Fitting a nanobody to a helix-turn-helix protein

A phenylalanine lies in a loop of the target, its oily ring surrounded by charged and polar neighbours. The target is a helix-turn-helix type 11 domain-containing protein from unclassified Bacteroidota, possibly a single domain of it, and the binder is a nanobody. All structures and outcomes here come from computation, not from experiment.

Target: MLIPNWYNTKTTVKTKVKSSQKSSQKSSQKIIDLIKNDKFVTTEDMANSISISRRAIAKQIAKLKKEGIIERIGPDKGGYWKLLK

Starting nanobody: EVQLVESGGGLVQAGESLRLSCAASGSISDNSSFGWYRQPPGKQREGVAAILSGGGTEYAESVKGRFAISKANAKNTVYLQMNSLRPEDTAVYYCKVFDYDSSYWGQGTQVTVSS

Predicted structure:
């Protein structure tokens, strides 16, 4: 009879990975939702609203840009976020 | 480093007008954009109007044709003219000055529109 730990190695790892992936996807989705609500949202607004660091915001933005989900239109001053997908 | 002082809120009847002012002080770049936001009772803060550094303006659909944003550059002051006010315009109105990464928010001014 296999011990639950053998099954739960993947389940525990999947639960951690799913929880970590859900938390990461939750932050990315929150950024997308903030842009939907206000295309002029700043990275400071994002960090404060989501309660994560500005560095974490920068990482998520770089990921979303690389995945073709968002784009920065115009210069940093006077520009805005555009949702591509 | 930037301070925003909002004024002009109050209690008015539906159909009346109000003009909000946002006086900005401190080191403000000519490239900064300004926005008016509002938070209705029990709801999330939402964008109302923006005036970009290049002079372009944008409005929420619900206020187009009734609200007008303008800027007096010599005074570092941004205005929101609110005409034909409706009870659903009741909210705390906030001024924001912003660029890519930085936001400075005012304290908010209450606008209450009674029917």
């Amino acid at each position: 009879m296999l011990i639950p730990n053998w099954y739960n190695t993947k389940t525990t790892v999947k639960t951690k990975v799913k929880s970590s992936q859900k938390s990461s996807q939750k932050s990315s989705q929150k950024i997308i939702d903030l842009i939907k609500n206000d295309k002029f949202v700043t990275t400071e607004d994002m960090a404060n609203s989501i309660s994560i660091s500005r560095r974490a915001i920068a990482k998520q933005i770089a990921k979303l840009k690389k995945e073709g989900i968002i784009e920065r239109i115009g210069p940093d001053k006077g520009g805005y976020w555009k949702l591509l997908k | 480093e930037v301070q925003l002082v909002e004024s002009g809120g109050g209690l008015v009847q539906a159909g009346e007008s109000l003009r909000l002012s946002c006086a900005a002080s401190g080191s403000i770049s000519d490239n900064s954009s300004f926005g008016w936001y509002r938070q209705p009772p029990g709801k999330q803060r939402e964008g109302v109007a923006a005036i970009l550094s290049g002079g372009g303006t944008e409005y929420a659909e619900s206020v187009k044709g009734r609200f007008a944003i303008s800027k007096a550059n010599a005074k570092n002051t941004v205005y929101l003219q609110m005409n034909s006010l409706r009870p659903e315009d009741t909210a705390v109105y906030y001024c924001k000055v912003f660029d890519y990464d930085s936001s400075y928010w005012g304290q908010g001014t209450q606008v209450t529109v009674s029917s």

Numbering is sequential along each chain, not by an antibody scheme. In the starting model, the binder's Ala50, Leu52, Glu58 and Phe98 gather around that phenylalanine, the target's Phe40. The binder's CDR3 loop runs along target residues Thr42 to Asp45, while framework residues Tyr37 and Trp105 hydrogen-bond to the target's Asp38 and Asp45, respectively. Each trial makes substitutions in the binder and is compared with the parent, the best design so far.

What does Y100F+S103A do in CDR3? It is predicted to impair binding. The parent's Tyr100 lies against the target's Thr43, Arg72 and Trp81, and its Ser103 hydrogen-bonds to the target's Thr42 and Asp45. Each substitution removes a hydroxyl, and the variant cannot be placed reliably. The serine's lost bonds are a plausible cause, though the two changes cannot be separated.

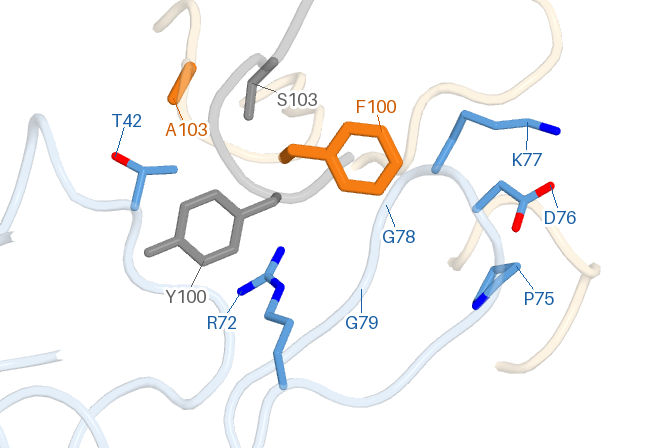
Y100F+S103A near target Thr42, Arg72 and Lys77, with old side chains gray, new ones orange and target residues blue. Each close-up shows one of several predicted models, with close polar atoms joined by dashes; some don't hold up in repeat predictions, and the text doesn't count them.

How does the same loop take D99E+Y100Q+D101M? Computed binding goes down, and no dependable pose emerges. The parent's Asp99 only grazes the target, while Tyr100 and Asp101 pair their backbones with the target's Thr43 and Glu44. New side chains could in principle keep those bonds, so the cost may lie in losing the ring or reshaping the loop.

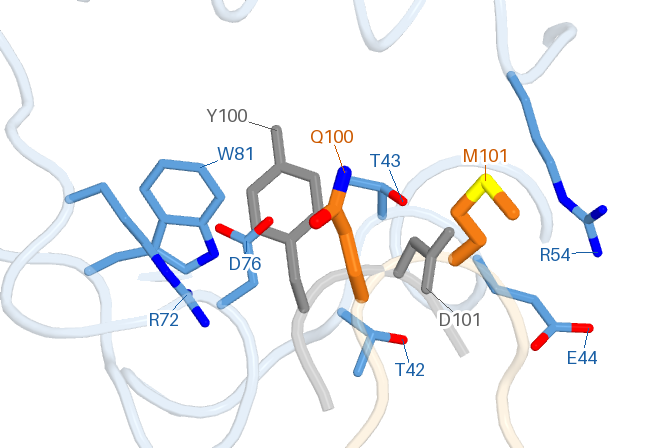
Y100Q+D101M laid onto the parent's pose, near target Thr43, Glu44 and Arg72.

What about L52F+S53N in CDR2 together with Y100W? This L52F+S53N+Y100W variant is predicted to be strongly deleterious. The parent's Leu52 rests on the target's Phe40, Ser53 brushes Gly78, and Tyr100 lies by Trp81. All the replacements are bulkier, so crowding may be why the model finds no convincing placement.

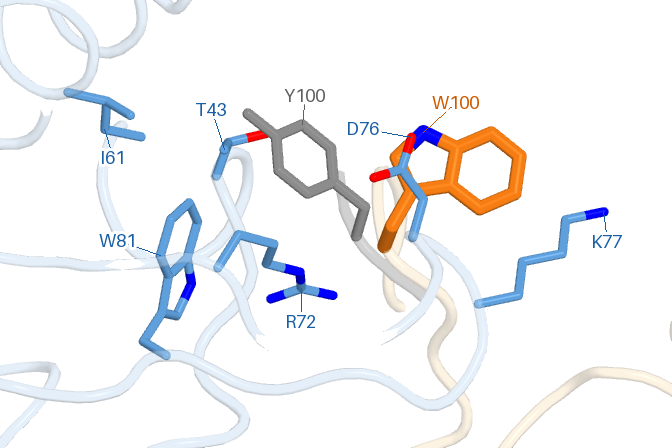
Y100W laid onto the parent's pose, near target Thr43, Arg72 and Trp81.

Where does E58I+F98G, spanning CDR2 and CDR3, lead? The modelled interface deteriorates sharply. The parent's Glu58 forms a salt bridge with the target's Lys39, and both it and Phe98 touch Phe40. Isoleucine has no charge, and glycine has no side chain to cover a ring. The pose becomes uncertain, perhaps because the packing around Phe40 is hollowed out.

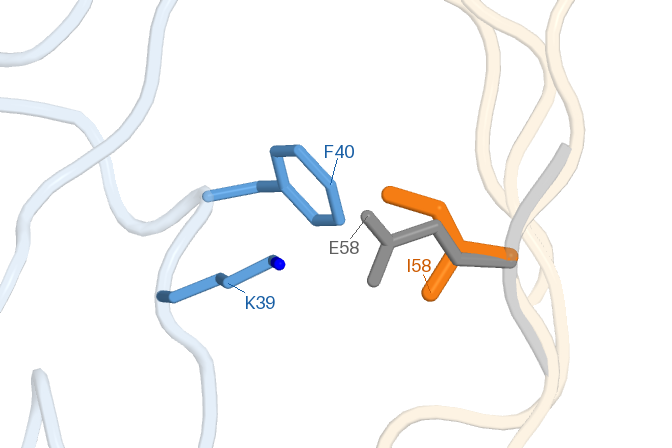
E58I laid onto the parent's pose, near target Lys39 and Phe40.

What follows from F98I+S102L in CDR3? The pair is predicted to be harmful. The binder's Ile98 still meets the target's Phe40 but loses the phenylalanine's contact with Thr42, and Leu102 only skims a polar patch of Thr42, Glu44 and Arg54. The binder shifts, gaining a bond to the target's Thr43 but losing its Lys96 salt bridge to Asp38 and its Asn31 contact with Lys77. A branched chain seems to cover less than the ring does.

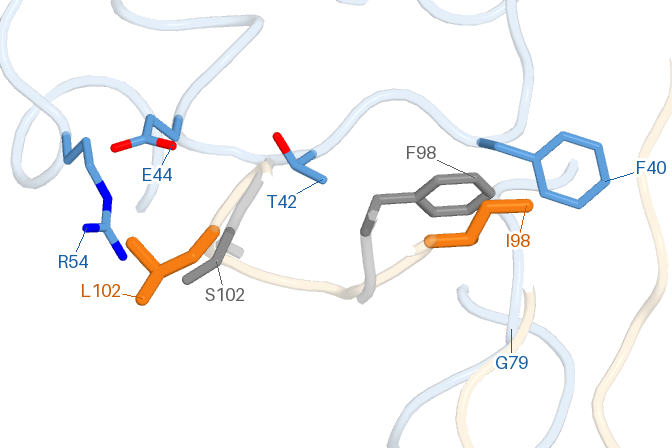
F98I+S102L near target Phe40, Thr42, Glu44 and Arg54.

How does K96L+F98L fare at the start of CDR3? Computed binding drops steeply, with no trustworthy pose. The parent's Lys96 bridges to the target's Asp38 and Asp45 and hydrogen-bonds to the backbone of Phe40. A leucine side chain can do none of this, and probably leaves those acids without a countercharge. The ring at binder position 98 goes too, so the blame may be shared.

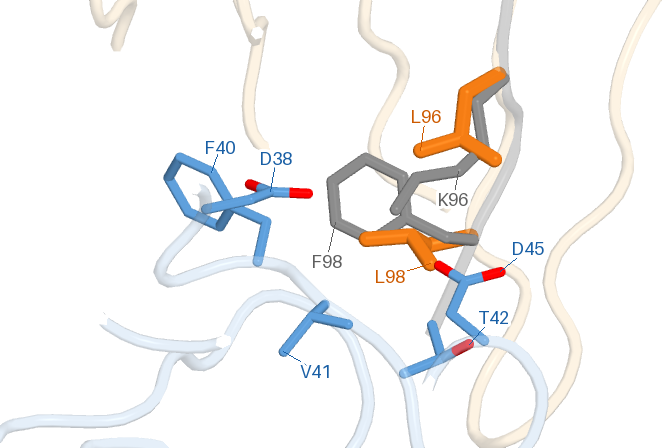
K96L+F98L laid onto the parent's pose, near target Asp38, Phe40 and Asp45.

What happens with S29K+S33G in CDR1? The modelled interface deteriorates. Binder position 29 makes no lasting contact as either residue, and Gly33 gives up the serine's faint touch on the target's Gly78. The pose moves, and the binder's Phe98 leaves Thr42. These small direct changes hardly explain the result, though a more flexible loop might.

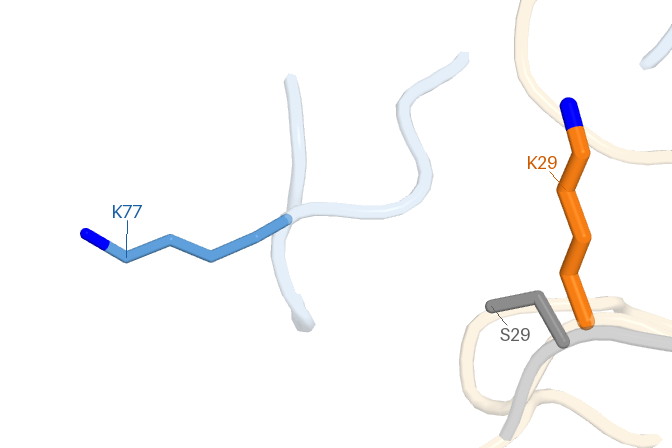
S29K near target Lys77.

And N31D+S33N+E58F, across CDR1 and CDR2? It is predicted to improve binding and becomes the parent. In a shifted pose, the binder's Phe58 trades the salt bridge for packing against the target's Lys39, Phe40 and Tyr80. Asn33 reaches further than serine, bonding to the backbone of the target's Lys77 and resting on Gly78, while Asp31 keeps the contact with Lys77. A ring suits two aromatic neighbours and a lysine's hydrocarbon stem, but the credit belongs to the set.

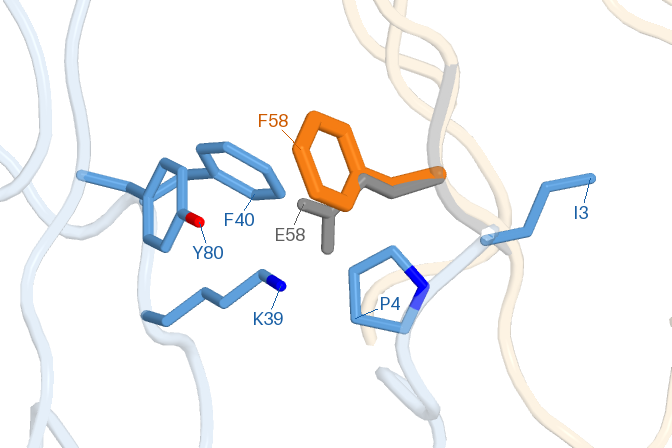
E58F near target Lys39, Phe40 and Tyr80, with the old binder laid onto the new pose.

What comes of F58V+Y59R in CDR2? Computed binding goes down. The binder's Val58 touches the target's Trp6 and Phe40 but no longer Lys39 or Tyr80. Position 59 is marginal as either tyrosine or arginine, just brushing Trp6. The likelier explanation is that valine is too short to span the patch.

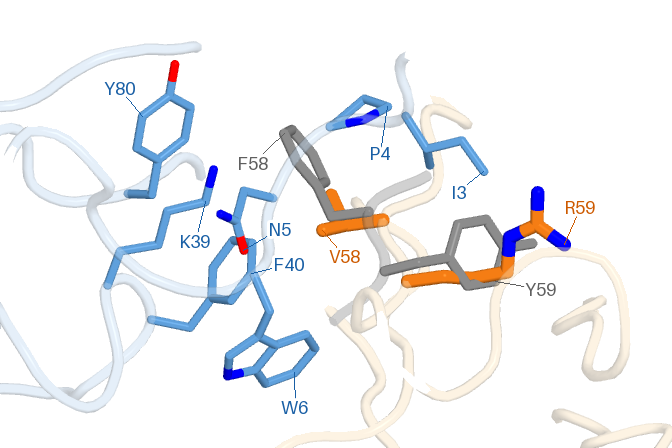
F58V+Y59R near target Trp6, Lys39, Phe40 and Tyr80.

How does F58H+F98L+D101A compare? It is predicted to be deleterious. The binder's His58 keeps the target's Lys39 and Phe40, even hydrogen-bonding to the lysine, but loses Tyr80. Leu98 keeps Phe40 and loses Thr42, as isoleucine did. Ala101 preserves the backbone bond to the target's Glu44. The new hydrogen bond apparently does not make up for the thinner packing.

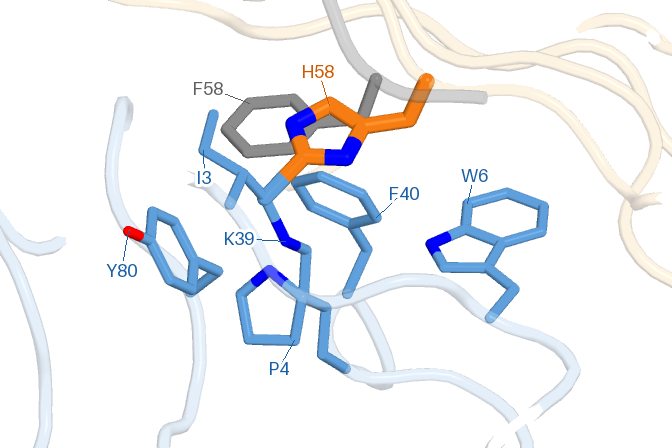
F58H near target Lys39, Phe40 and Tyr80.

What is the effect of F34W+Y100M, in CDR1 and CDR3? The modelled interface improves, and both substitutions are carried forward. Binder position 34 has no stable contact before or after. Met100 retains the backbone bond to the target's Thr43 and the packing on Arg72 and Trp81, but gives up the tyrosine's packing on Thr43 and Asp76 and its backbone bond to Lys77. Next door, the binder's Asp101 gains a hydrogen bond to Thr43. Flexible methionine may let the loop settle, although Trp34 could be acting indirectly.

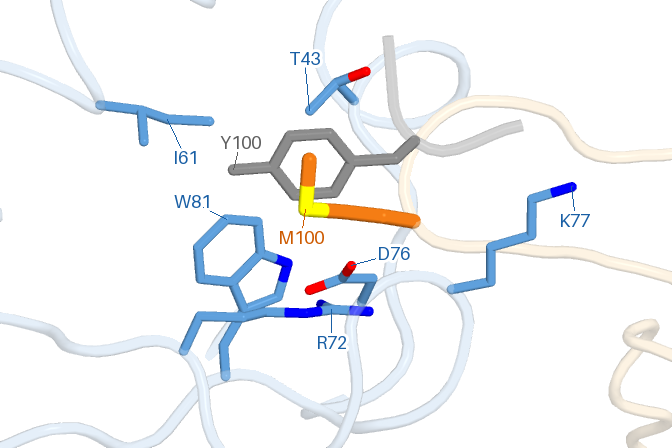
Y100M near target Thr43, Arg72 and Trp81.

What does S29G+S102N bring to those same loops? It is predicted to be beneficial and gives the new parent. Binder position 29 stays off the interface. Where Ser102 only skimmed the target, Asn102 hydrogen-bonds to Arg54, an amide being a natural partner for arginine. The binder's Asp101 backbone also engages Arg54, and Met100 gains a backbone bond to Lys77. The contacts point to the asparagine, without excluding help from the glycine.

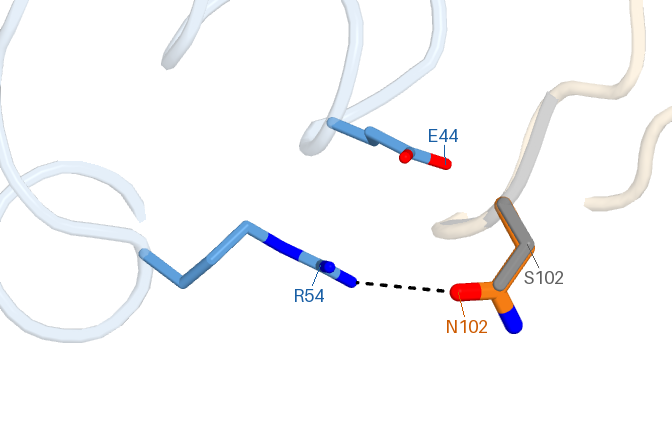
S102N near target Glu44 and Arg54.

What if CDR1 and CDR2 receive N33L+F58I? The pair is predicted to impair binding severely, leaving no credible pose. In this parent, Asn33 only brushes the target's Lys77 to Gly79, a stretch that offers leucine little hydrophobic surface. Isoleucine at binder position 58 probably cannot cover the target's Lys39, Phe40 and Tyr80 as the flat ring does.

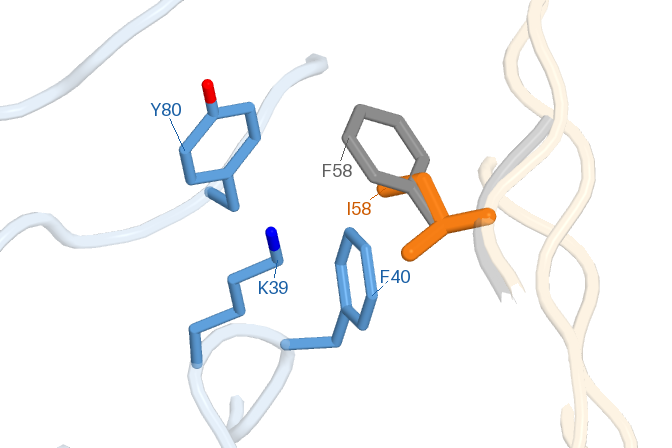
F58I laid onto the parent's pose, near target Lys39, Phe40 and Tyr80.

How about N33E+D99S+N102Q, in CDR1 and CDR3? Computed binding falls a long way, and the placement is unresolved. The parent's Asp99 lies against the target's Lys77, and serine removes its complementary charge. Gln102 keeps an amide but may overshoot the target's Arg54, while Glu33 brings a longer, charged chain to the glycine-rich loop. Any of these could be responsible.

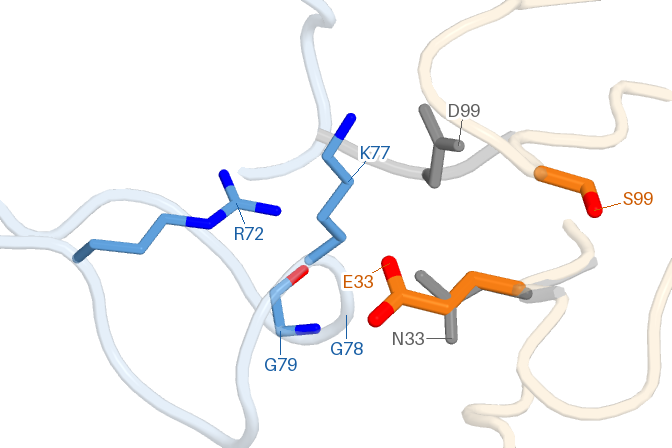
N33E+D99S laid onto the parent's pose, near target Lys77, Gly78 and Gly79.

What does F58V+F98P+S103D do across CDR2 and CDR3? It is predicted to be very harmful, and no pose can be trusted. Both of the binder's phenylalanines on the target's Phe40 disappear, and proline constrains the backbone. The parent's Ser103 bonds to the target's Thr42, Glu44 and Asp45, so an aspartate there would probably be repelled by the two acids.

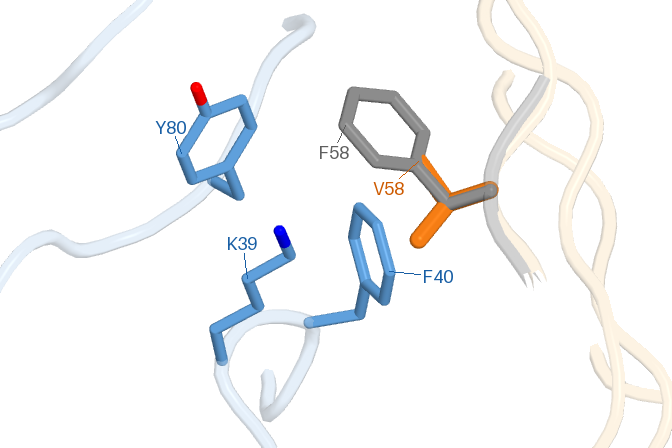
F58V laid onto the parent's pose, near target Lys39, Phe40 and Tyr80.

What results from D99L+M100T in CDR3? The modelled interface deteriorates greatly. The binder's Leu99 merely grazes the target's Lys77. Thr100 keeps the backbone bond to Thr43 and adds a hydrogen bond to Arg72, but loses Trp81 and Lys77. The pose shifts, and new contacts, including a salt bridge from the binder's Asp31 to Lys77, do not compensate. Threonine seems too short for this pocket, and the missing aspartate may matter as well.

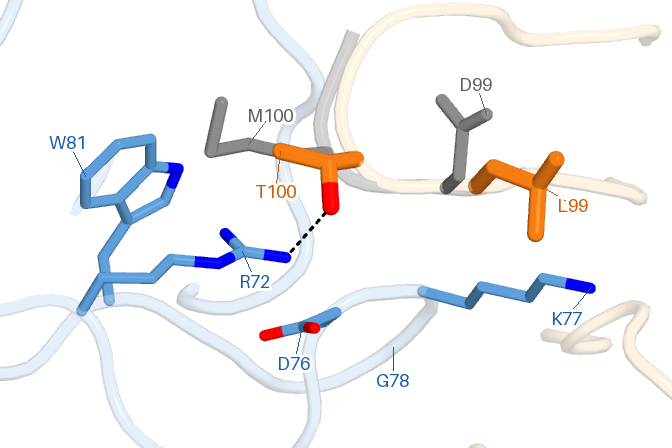
D99L+M100T near target Arg72, Lys77 and Trp81.

The best design overall carries S29G+N31D+S33N+F34W+E58F+Y100M+S102N. It is predicted to bind far better than the starting nanobody, with moderate confidence in the modelled interface.

Final nanobody: EVQLVESGGGLVQAGESLRLSCAASGSIGDDSNWGWYRQPPGKQREGVAAILSGGGTFYAESVKGRFAISKANAKNTVYLQMNSLRPEDTAVYYCKVFDMDNSYWGQGTQVTVSS

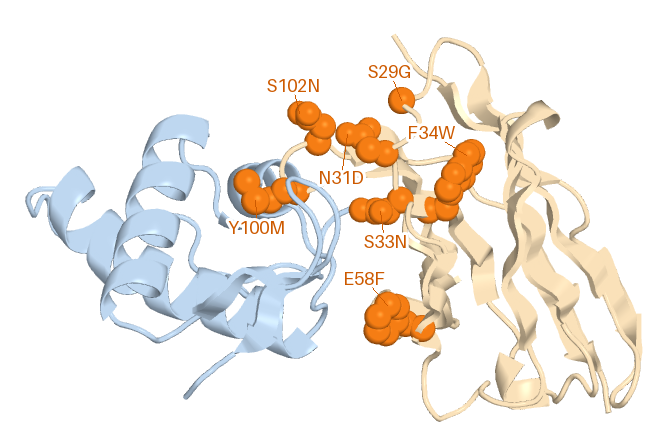
The whole final complex, with the target pale blue, the binder pale orange and side chains that differ from the start as orange spheres.

What, then, does this target want? Since no substitution is tested alone, the answer for each position is an inference. The predictions favor hydrophobic cover for the target's Phe40, from the binder's Ala50 and Leu52 and from phenylalanines at 58 and 98, which also reach the target's Tyr80 and Thr42, respectively. At binder position 100 they favor a long, flexible, nonpolar chain against the target's Arg72 and Trp81.

Around this packing they favor matched polar groups: the binder's Lys96, Ser103 and Trp105 for the target's Asp45, Tyr37 for Asp38, aspartates at 99 and 101 near Lys77, and Asn102 for Arg54, with the CDR3 backbone paired to the target's Thr43 and Glu44. They disfavor shrinking either phenylalanine, putting a short or very bulky residue at 100, removing the charge at 96 or 99, and replacing the hydroxyl at 103.